# Reshaping a nanobody against a CBM-cenC domain

The binder covers a patch of strands and neighbouring loops on a CBM-cenC domain-containing protein from Bacillaceae. Small side chains line much of this surface, with a few larger hydrophobic and polar ones among them.

The target sequence: MANINRVRNGGFEQSNPNATDSLAPFWIGTGTTEGDDDQLLGNINGDIDAGEFIAQALLPLQVGETYEFKAAITFSDDATSGTIDVSITGSPTRSFQAVNIISTDEYAFYSFTFVATEANAALAIANNSNGDIDIDVVSIKLA

The starting nanobody, 113 residues long: QVQLQESGGGLVQAGGSLRLSCAASGNRSILAVMGWYRQAPGKEREFVAAILNSGSTYYADSVKGRFTISRDNAKNTVYLQMNSLKPEDTAVYYCASLAGGYWGQGTQVTVSS

Backbone model:
Amino acid sequence: MANINRVRNGGFEQSNPNATDSLAPFWIGTGTTEGDDDQLLGNINGDIDAGEFIAQALLPLQVGETYEFKAAITFSDDATSGTIDVSITGSPTRSFQAVNIISTDEYAFYSFTFVATEANAALAIANNSNGDIDIDVVSIKLA
Amino acid sequence: QVQLQESGGGLVQAGGSLRLSCAASGNRSILAVMGWYRQAPGKEREFVAAILNSGSTYYADSVKGRFTISRDNAKNTVYLQMNSLKPEDTAVYYCASLAGGYWGQGTQVTVSS
């Protein structure tokens, strides 16, 4: 069986950075998208400034199965404190420490596994750090 | 078919309060992320608040501390409690299922000075 990505528009390539709602489709929040030099793949990446968030309703999960969340993240300016928080309905929030995220022009992949407890889950990615991040290639797939 | 129906809009003096309601029907997957947007005359629609089926809530900076989004799952209804209203809050407020791209018809909120 194909291991489909449960994150819709995870690469942001369906988004229009010039639109008022630059996150659409599927993503919502106070973050934006941009189509300049900050993308990892394609022409478009997500942009979540300090205190901002993005979220979506995932494609259905199989309850009881183990999934891997994975995303490419870099800071667009240096951060000295705080976390990038990832929450999925029914799972504890998982945090990446801002001081451990690569800054300036290099993406790295950040990941964790979780066991799905809800078929209809929301994903939220919140920047609770003091720096601005770029994010791309967001996926949730069977581990 | 998903239907979203807003209510509770009206005219209120600055400093007052209103409570908006959004009655929703439809597939539970599209109700995982519910929210409110608003559009003032001559301006683009902007995000106001969201509530996820995890219970998490998020707010635009312009409304933090004044507005509260909540949800009654038994009634499939999402609420927006708007306190300390300002003339700048004047807009048509739209309820949305943010996963499925479904929007209500909107309810007018007018805050007089």
């Amino acid at each position: 069986m194909a291991n489909i990505n449960r994150v819709r528009n995870g690469g942001f390539e369906q988004s229009n950075p010039n639109a008022t709602d630059s996150l659409a489709p599927f993503w919502i929040g106070t973050g934006t998208t941009e189509g300049d030099d900050d993308q990892l793949l394609g022409n478009i990446n997500g942009d979540i400034d300090a205190g901002e968030f993005i979220a979506q309703a995932l494609l259905p999960l199989q309850v009881g199965e183990t999934y891997e969340f994975k995303a490419a993240i870099t800071f667009s300016d240096d951060a000295t404190s705080g976390t990038i928080d990832v929450s999925i309905t029914g799972s504890p929030t998982r945090s990446f420490q801002a001081v451990n995220i690569i800054s300036t022009d290099e993406y790295a992949f950040y990941s964790f596994t979780f066991v799905a407890t809800e078929a209809n889950a929301a994903l939220a990615i919140a920047n609770n750090s003091n720096g601005d991040i770029d994010i791309d290639v967001v996926s949730i797939k069977l581990a | 078919q998903v239907q979203l129906q807003e209510s509770g809009g009206g005219l209120v003096q600055a400093g007052g309060s209103l409570r908006l309601s959004c009655a929703a029907s439809g597939n539970r997957s599209i109700l995982a992320v519910m929210g409110w947007y608003r559009q003032a005359p001559g301006k683009e629609r902007e995000f106001v608040a969201a509530i996820l089926n995890s219970g998490s809530t998020y707010y635009a900076d312009s409304v933090k501390g004044r507005f509260t989004i909540s949800r009654d799952n038994a009634k499939n209804t999402v609420y927006l409690q708007m306190n300390s209203l300002k003339p700048e809050d004047t807009a048509v407020y739209y309820c949305a299922s943010l996963a499925g791209g479904y929007w209500g018809q909107g309810t007018q909120v007018t805050v007089s000075s």

Every structure here is computed, and every conclusion about binding is a prediction rather than a measurement. Numbering runs sequentially along each chain, not by an antibody scheme. Each mutant is made from, and compared with, the best design so far, called the template. Residues belong to the binder unless identified as the target's.

## 1. V33->R and N53->S

What happens with arginine in CDR1 and serine in CDR2? The modelled interaction gets much weaker, and the template stands. V33 rests against the target's I28, Q56 and A57, while N53 hydrogen-bonds to the target's T89 and N120 backbone. The mutant has no reliable pose. Arginine may crowd the patch, or serine may fall short of asparagine's partners.

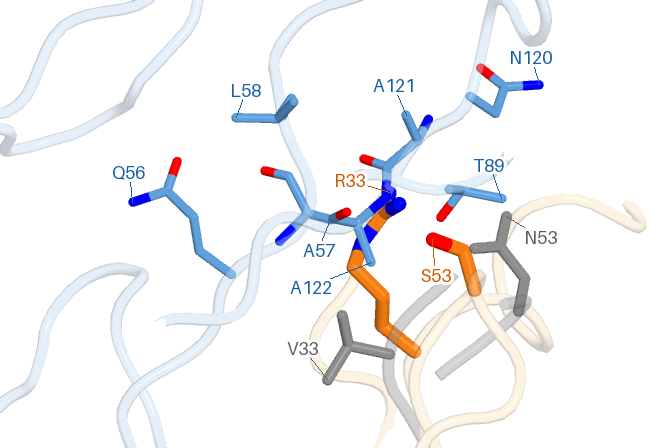
V33->R and N53->S laid onto the template's pose near the target's Q56, A57, T89 and N120, with old side chains gray, new ones orange and target residues blue. Only one of the repeated predictions is pictured each time, with dashes for its possible hydrogen bonds; a bond that most other predictions lack is treated as absent in the text.

## 2. R28->G and Y59->W

How about trimming a CDR1 side chain and enlarging one in CDR2? Predicted binding is about the same, so neither swap is kept. R28 only grazes the target's N120, and glycine makes no lasting contact. Either ring at 59 just brushes the target's T30. Both positions seem peripheral.

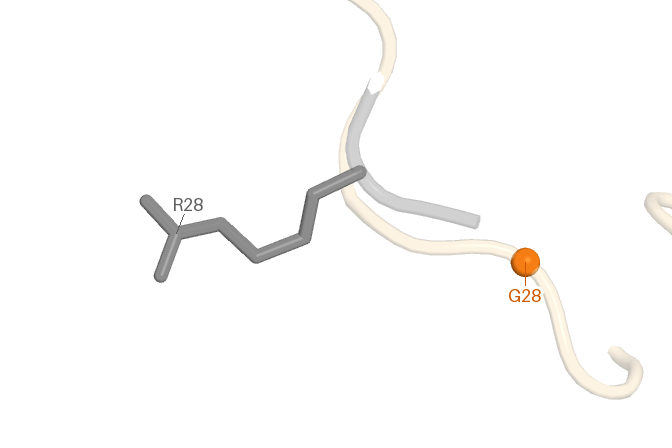
R28->G, with the template laid onto the mutant's pose and no target residue close enough to draw.

## 3. R28->E and A99->S

What comes of reversing a CDR1 charge and adding a hydroxyl in CDR3? The predicted effect is positive, and this mutant becomes the template. A99 simply lies against the target's A57, whereas serine hydrogen-bonds to the backbone of the target's F26 and A57 and contacts its Q56. E28, like arginine, skims the target's N120. Elsewhere, A32 gains the target's A122 and S29 loses the target's N120. The new hydrogen bonds are a plausible explanation, though neither swap is tested alone.

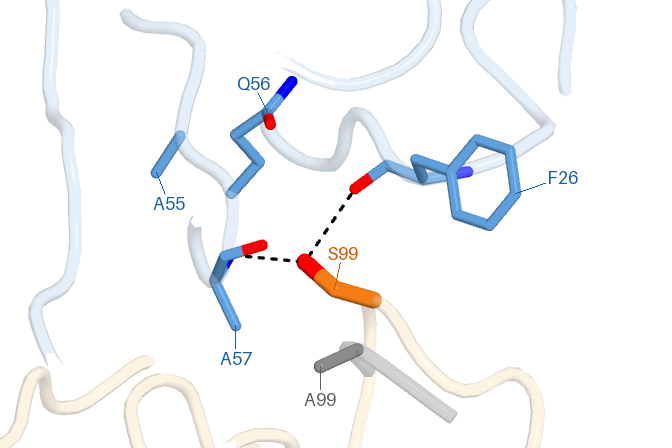
A99->S beside the target's F26, A55, Q56 and A57.

## 4. V33->I and S54->D

What do isoleucine in CDR1 and aspartate in CDR2 bring? The mutant is predicted to bind far more weakly and is discarded. V33 touches the target's I28, Q56, A57 and A122, and S54 sits against its T89. No dependable pose remains. Isoleucine's shape may fit poorly, or aspartate may be costly to shield from water.

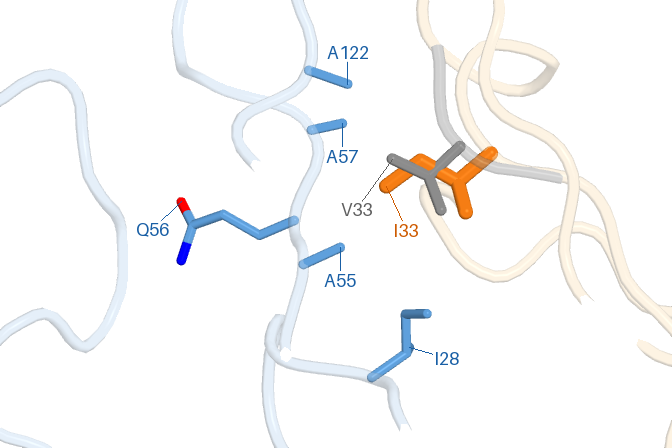
V33->I among the target's I28, A55, Q56, A57 and A122.

## 5. S56->I

Does a hydrophobic side chain at this CDR2 position matter? The modelled interaction gets stronger, and I56 joins the template. Serine has no persistent target contact, while isoleucine just reaches the target's S87. It may cover a little more surface, but so faint a contact hardly explains the gain.

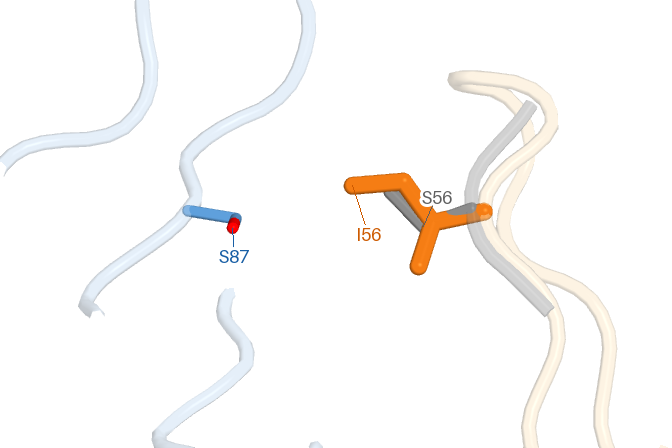
S56->I near the target's S87.

## 6. A50->P and N53->V

How does CDR2 respond to proline and valine? The predicted effect is strongly negative, leaving the template unchanged. A50 lightly touches the target's I28, and N53 hydrogen-bonds to the target's T89 and N120. The mutant cannot be placed with confidence. Valine's side chain cannot make those bonds, and proline may distort the backbone, so either could be responsible.

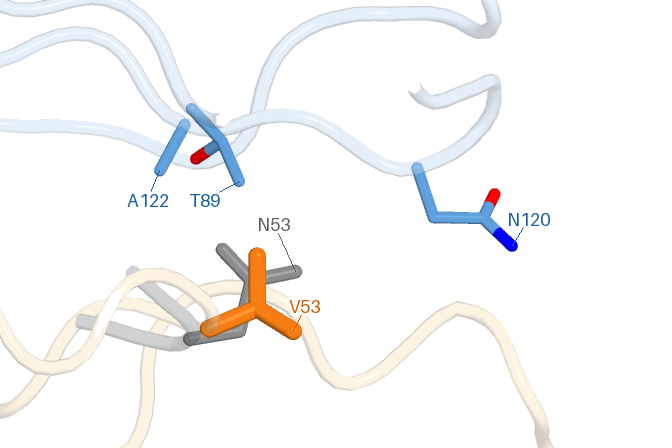
N53->V near the target's T89, N120 and A122.

## 7. A32->G

What is one methyl group in CDR1 worth? Without it the modelled interaction is much weaker, so alanine stays. A32 nestles against the target's A57 and A122, and with glycine the pose becomes uncertain. The methyl probably fills a small space between these alanines, and glycine may also loosen the loop.

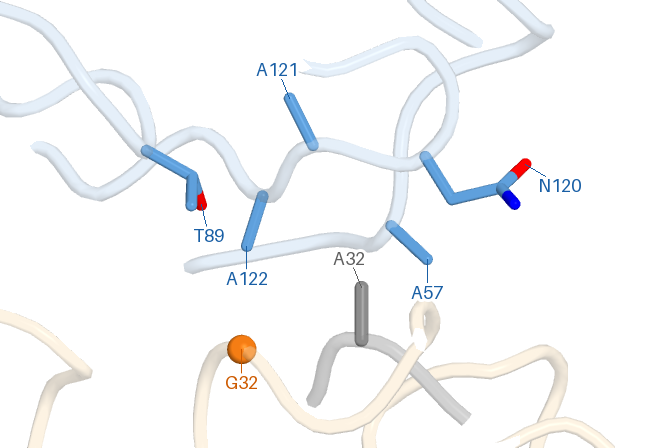
A32->G near the target's A57, A121 and A122.

## 8. Y58->I

What if a CDR2 tyrosine becomes isoleucine? This mutant is predicted to bind much more weakly and is set aside. Y58 lies against the target's F53 and A124, while the mutant finds no convincing pose. Since the swap comes alone, hydrophobicity appears insufficient here: the broad ring, or possibly its hydroxyl, seems to matter.

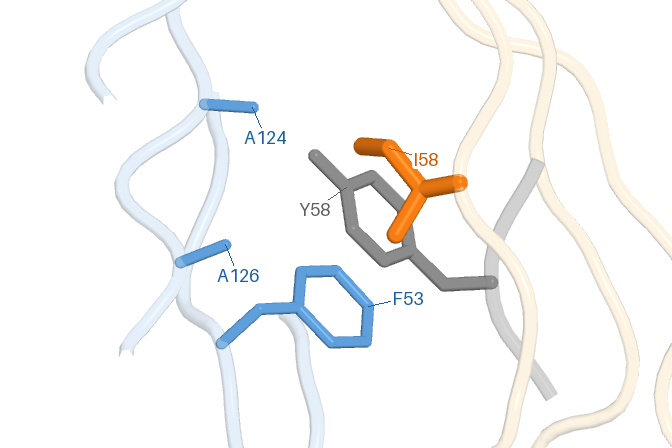
Y58->I beside the target's F53, A124 and A126.

## 9. L52->E and L98->I

What follows when a CDR2 leucine becomes glutamate and a CDR3 leucine becomes isoleucine? The modelled interaction weakens sharply, and the template keeps both leucines. L52 contacts the target's A122 and L98 the target's I28, but the mutant has no trustworthy pose. A charge against alanine is a likely problem, although the altered branching at 98 could contribute.

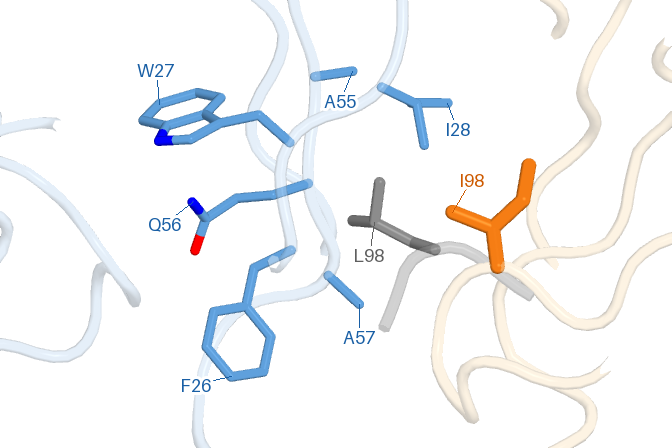
L98->I near the target's F26, I28, Q56 and A57.

## 10. I30->F

What does an aromatic ring do here in CDR1? The predicted effect is neutral, and the swap is not adopted. I30 brushes the target's R8 and A57, whereas phenylalanine settles against that arginine. Rings can pair well with arginine, but a closer contact need not improve a design.

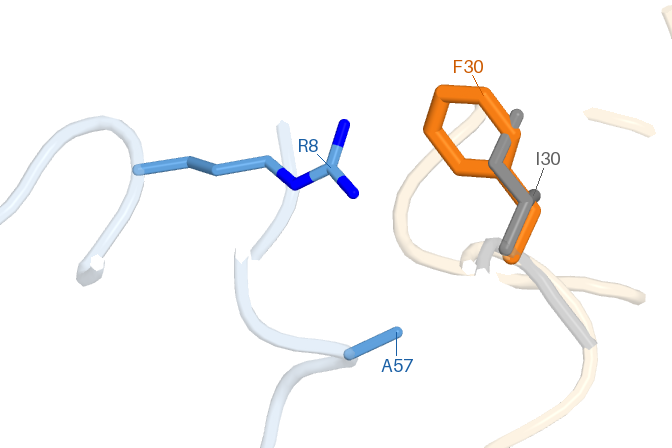
I30->F beside the target's R8 and A57.

## 11. N53->T and Y58->L

How do threonine and leucine fare in CDR2? Predicted binding is far weaker, so the template holds. N53's hydrogen bonds to the target's T89 and N120, and Y58's packing against its F53 and A124, give way to an uncertain pose. Losing the ring could suffice, as it does with isoleucine, so threonine's share is unknown.

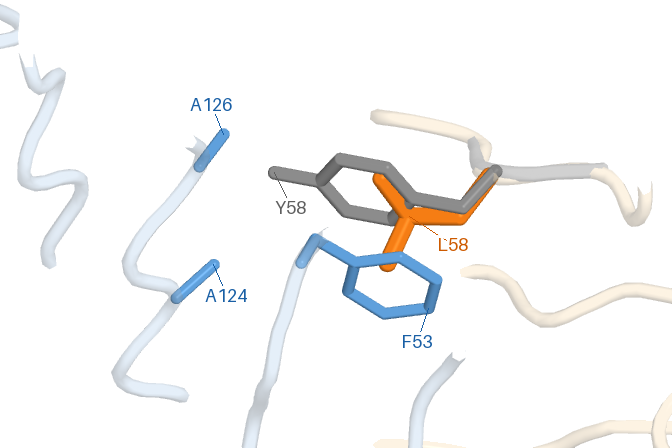
Y58->L laid onto the template's pose near the target's F53, A124 and A126.

## 12. V33->L and M34->L

What about two adjacent leucines at CDR1? The mutant is predicted to bind more tightly and takes over as the template. L33 retains valine's contacts with the target's I28, Q56 and A57, and exchanges its A122 for A55. Neither residue at 34 makes steady target contact. A32 shifts from the target's A57 to A121, L52 gains the target's A124, and Y58 gains the target's A126.

Leucine branches farther from the backbone than valine or isoleucine and may fit better, though L34 could help from within the fold.

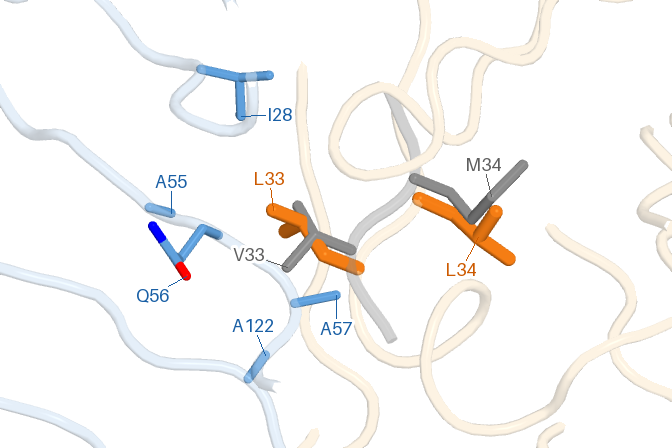
V33->L and M34->L, with the target's I28, A55, Q56, A57 and A122.

## 13. E28->D and Y58->N

What results from a shorter acid in CDR1 and an amide in CDR2? The predicted effect is heavily negative, and both swaps are dropped. E28 only skims the target's N120, but Y58 now spans the target's F53, A124 and A126. The mutant has no well-defined pose. The missing ring is the likelier cause, consistent with the isoleucine and leucine mutants.

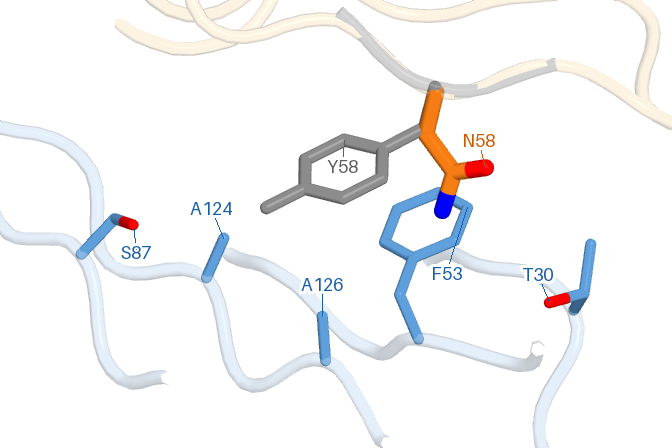
Y58->N laid onto the template's pose near the target's F53, A124 and A126.

## 14. I30->L

Does moving a branch point in CDR1 make a difference? The modelled interaction is essentially unchanged, and I30 remains. Isoleucine grazes the target's A57, and leucine grazes both that residue and the target's R8. This edge position seems to tolerate several hydrophobic shapes.

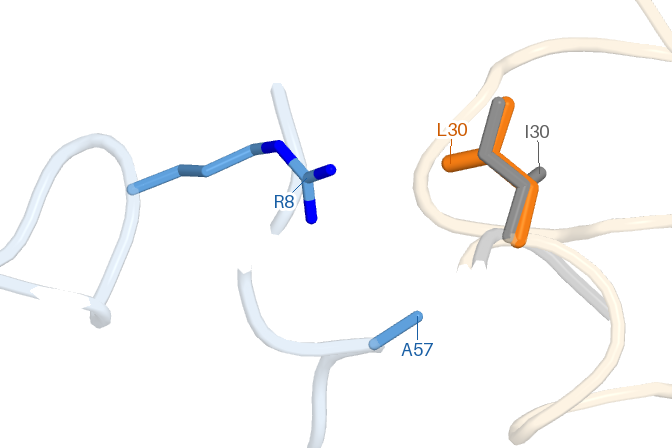
I30->L near the target's R8 and A57.

## 15. L98->G

What happens when a CDR3 side chain is removed altogether? The modelled interaction gets stronger, and G98 enters the template. Leucine presses against the target's I28, which glycine hardly reaches. S99 packs against the target's Q56 rather than its F26 and A57, yet retains both backbone hydrogen bonds. S29 loses contact with the target's P60. Glycine may let the loop settle more comfortably, but the contacts alone do not explain the gain.

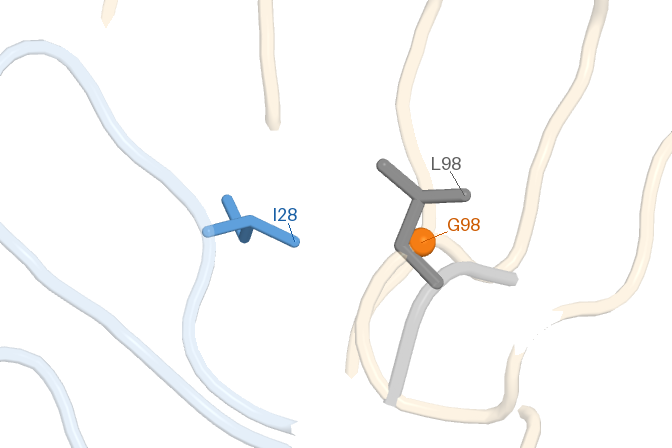
L98->G beside the target's I28.

## What the target wants

The best design overall is this last mutant, carrying R28->E, V33->L, M34->L, S56->I, L98->G and A99->S. It has a confidently modelled interface and is predicted to bind far more tightly than the starting nanobody.

Its sequence: QVQLQESGGGLVQAGGSLRLSCAASGNESILALLGWYRQAPGKEREFVAAILNSGITYYADSVKGRFTISRDNAKNTVYLQMNSLKPEDTAVYYCASGSGGYWGQGTQVTVSS

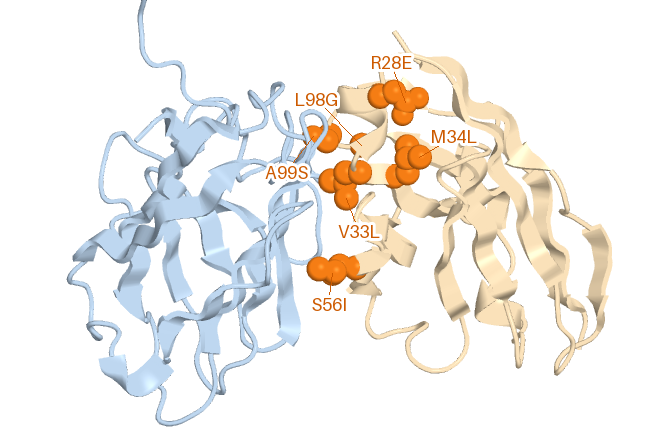
The final complex, with the target pale blue, the binder pale orange and side chains that differ from the start as orange spheres.

The predictions favor close nonpolar packing on this surface. That means tyrosine at 58 over the target's F53, A124 and A126, and alanine at 32 against its A121 and A122. L33, introduced together with L34, covers the target's I28 and A55 to A57, while L52 meets its A122 and A124. Framework residues F47, against the target's T30 and F53, and E44, against its T20, also take part but are untested.

Small polar side chains supply the modelled hydrogen bonds: S99 to the target's F26 and A57 backbone, N53 to its T89 and N120, and S29 to its L58 backbone. Isoleucine at 56 and glycine at 98 are each favored despite little direct contact, and position 30 is tolerant.

The predictions argue most clearly against removing the ring at 58 or the methyl at 32. Replacing N53, placing proline at 50 or isoleucine at 33 or 98, and adding charge at 33, 52 or 54 also look risky, though that evidence comes only from paired swaps.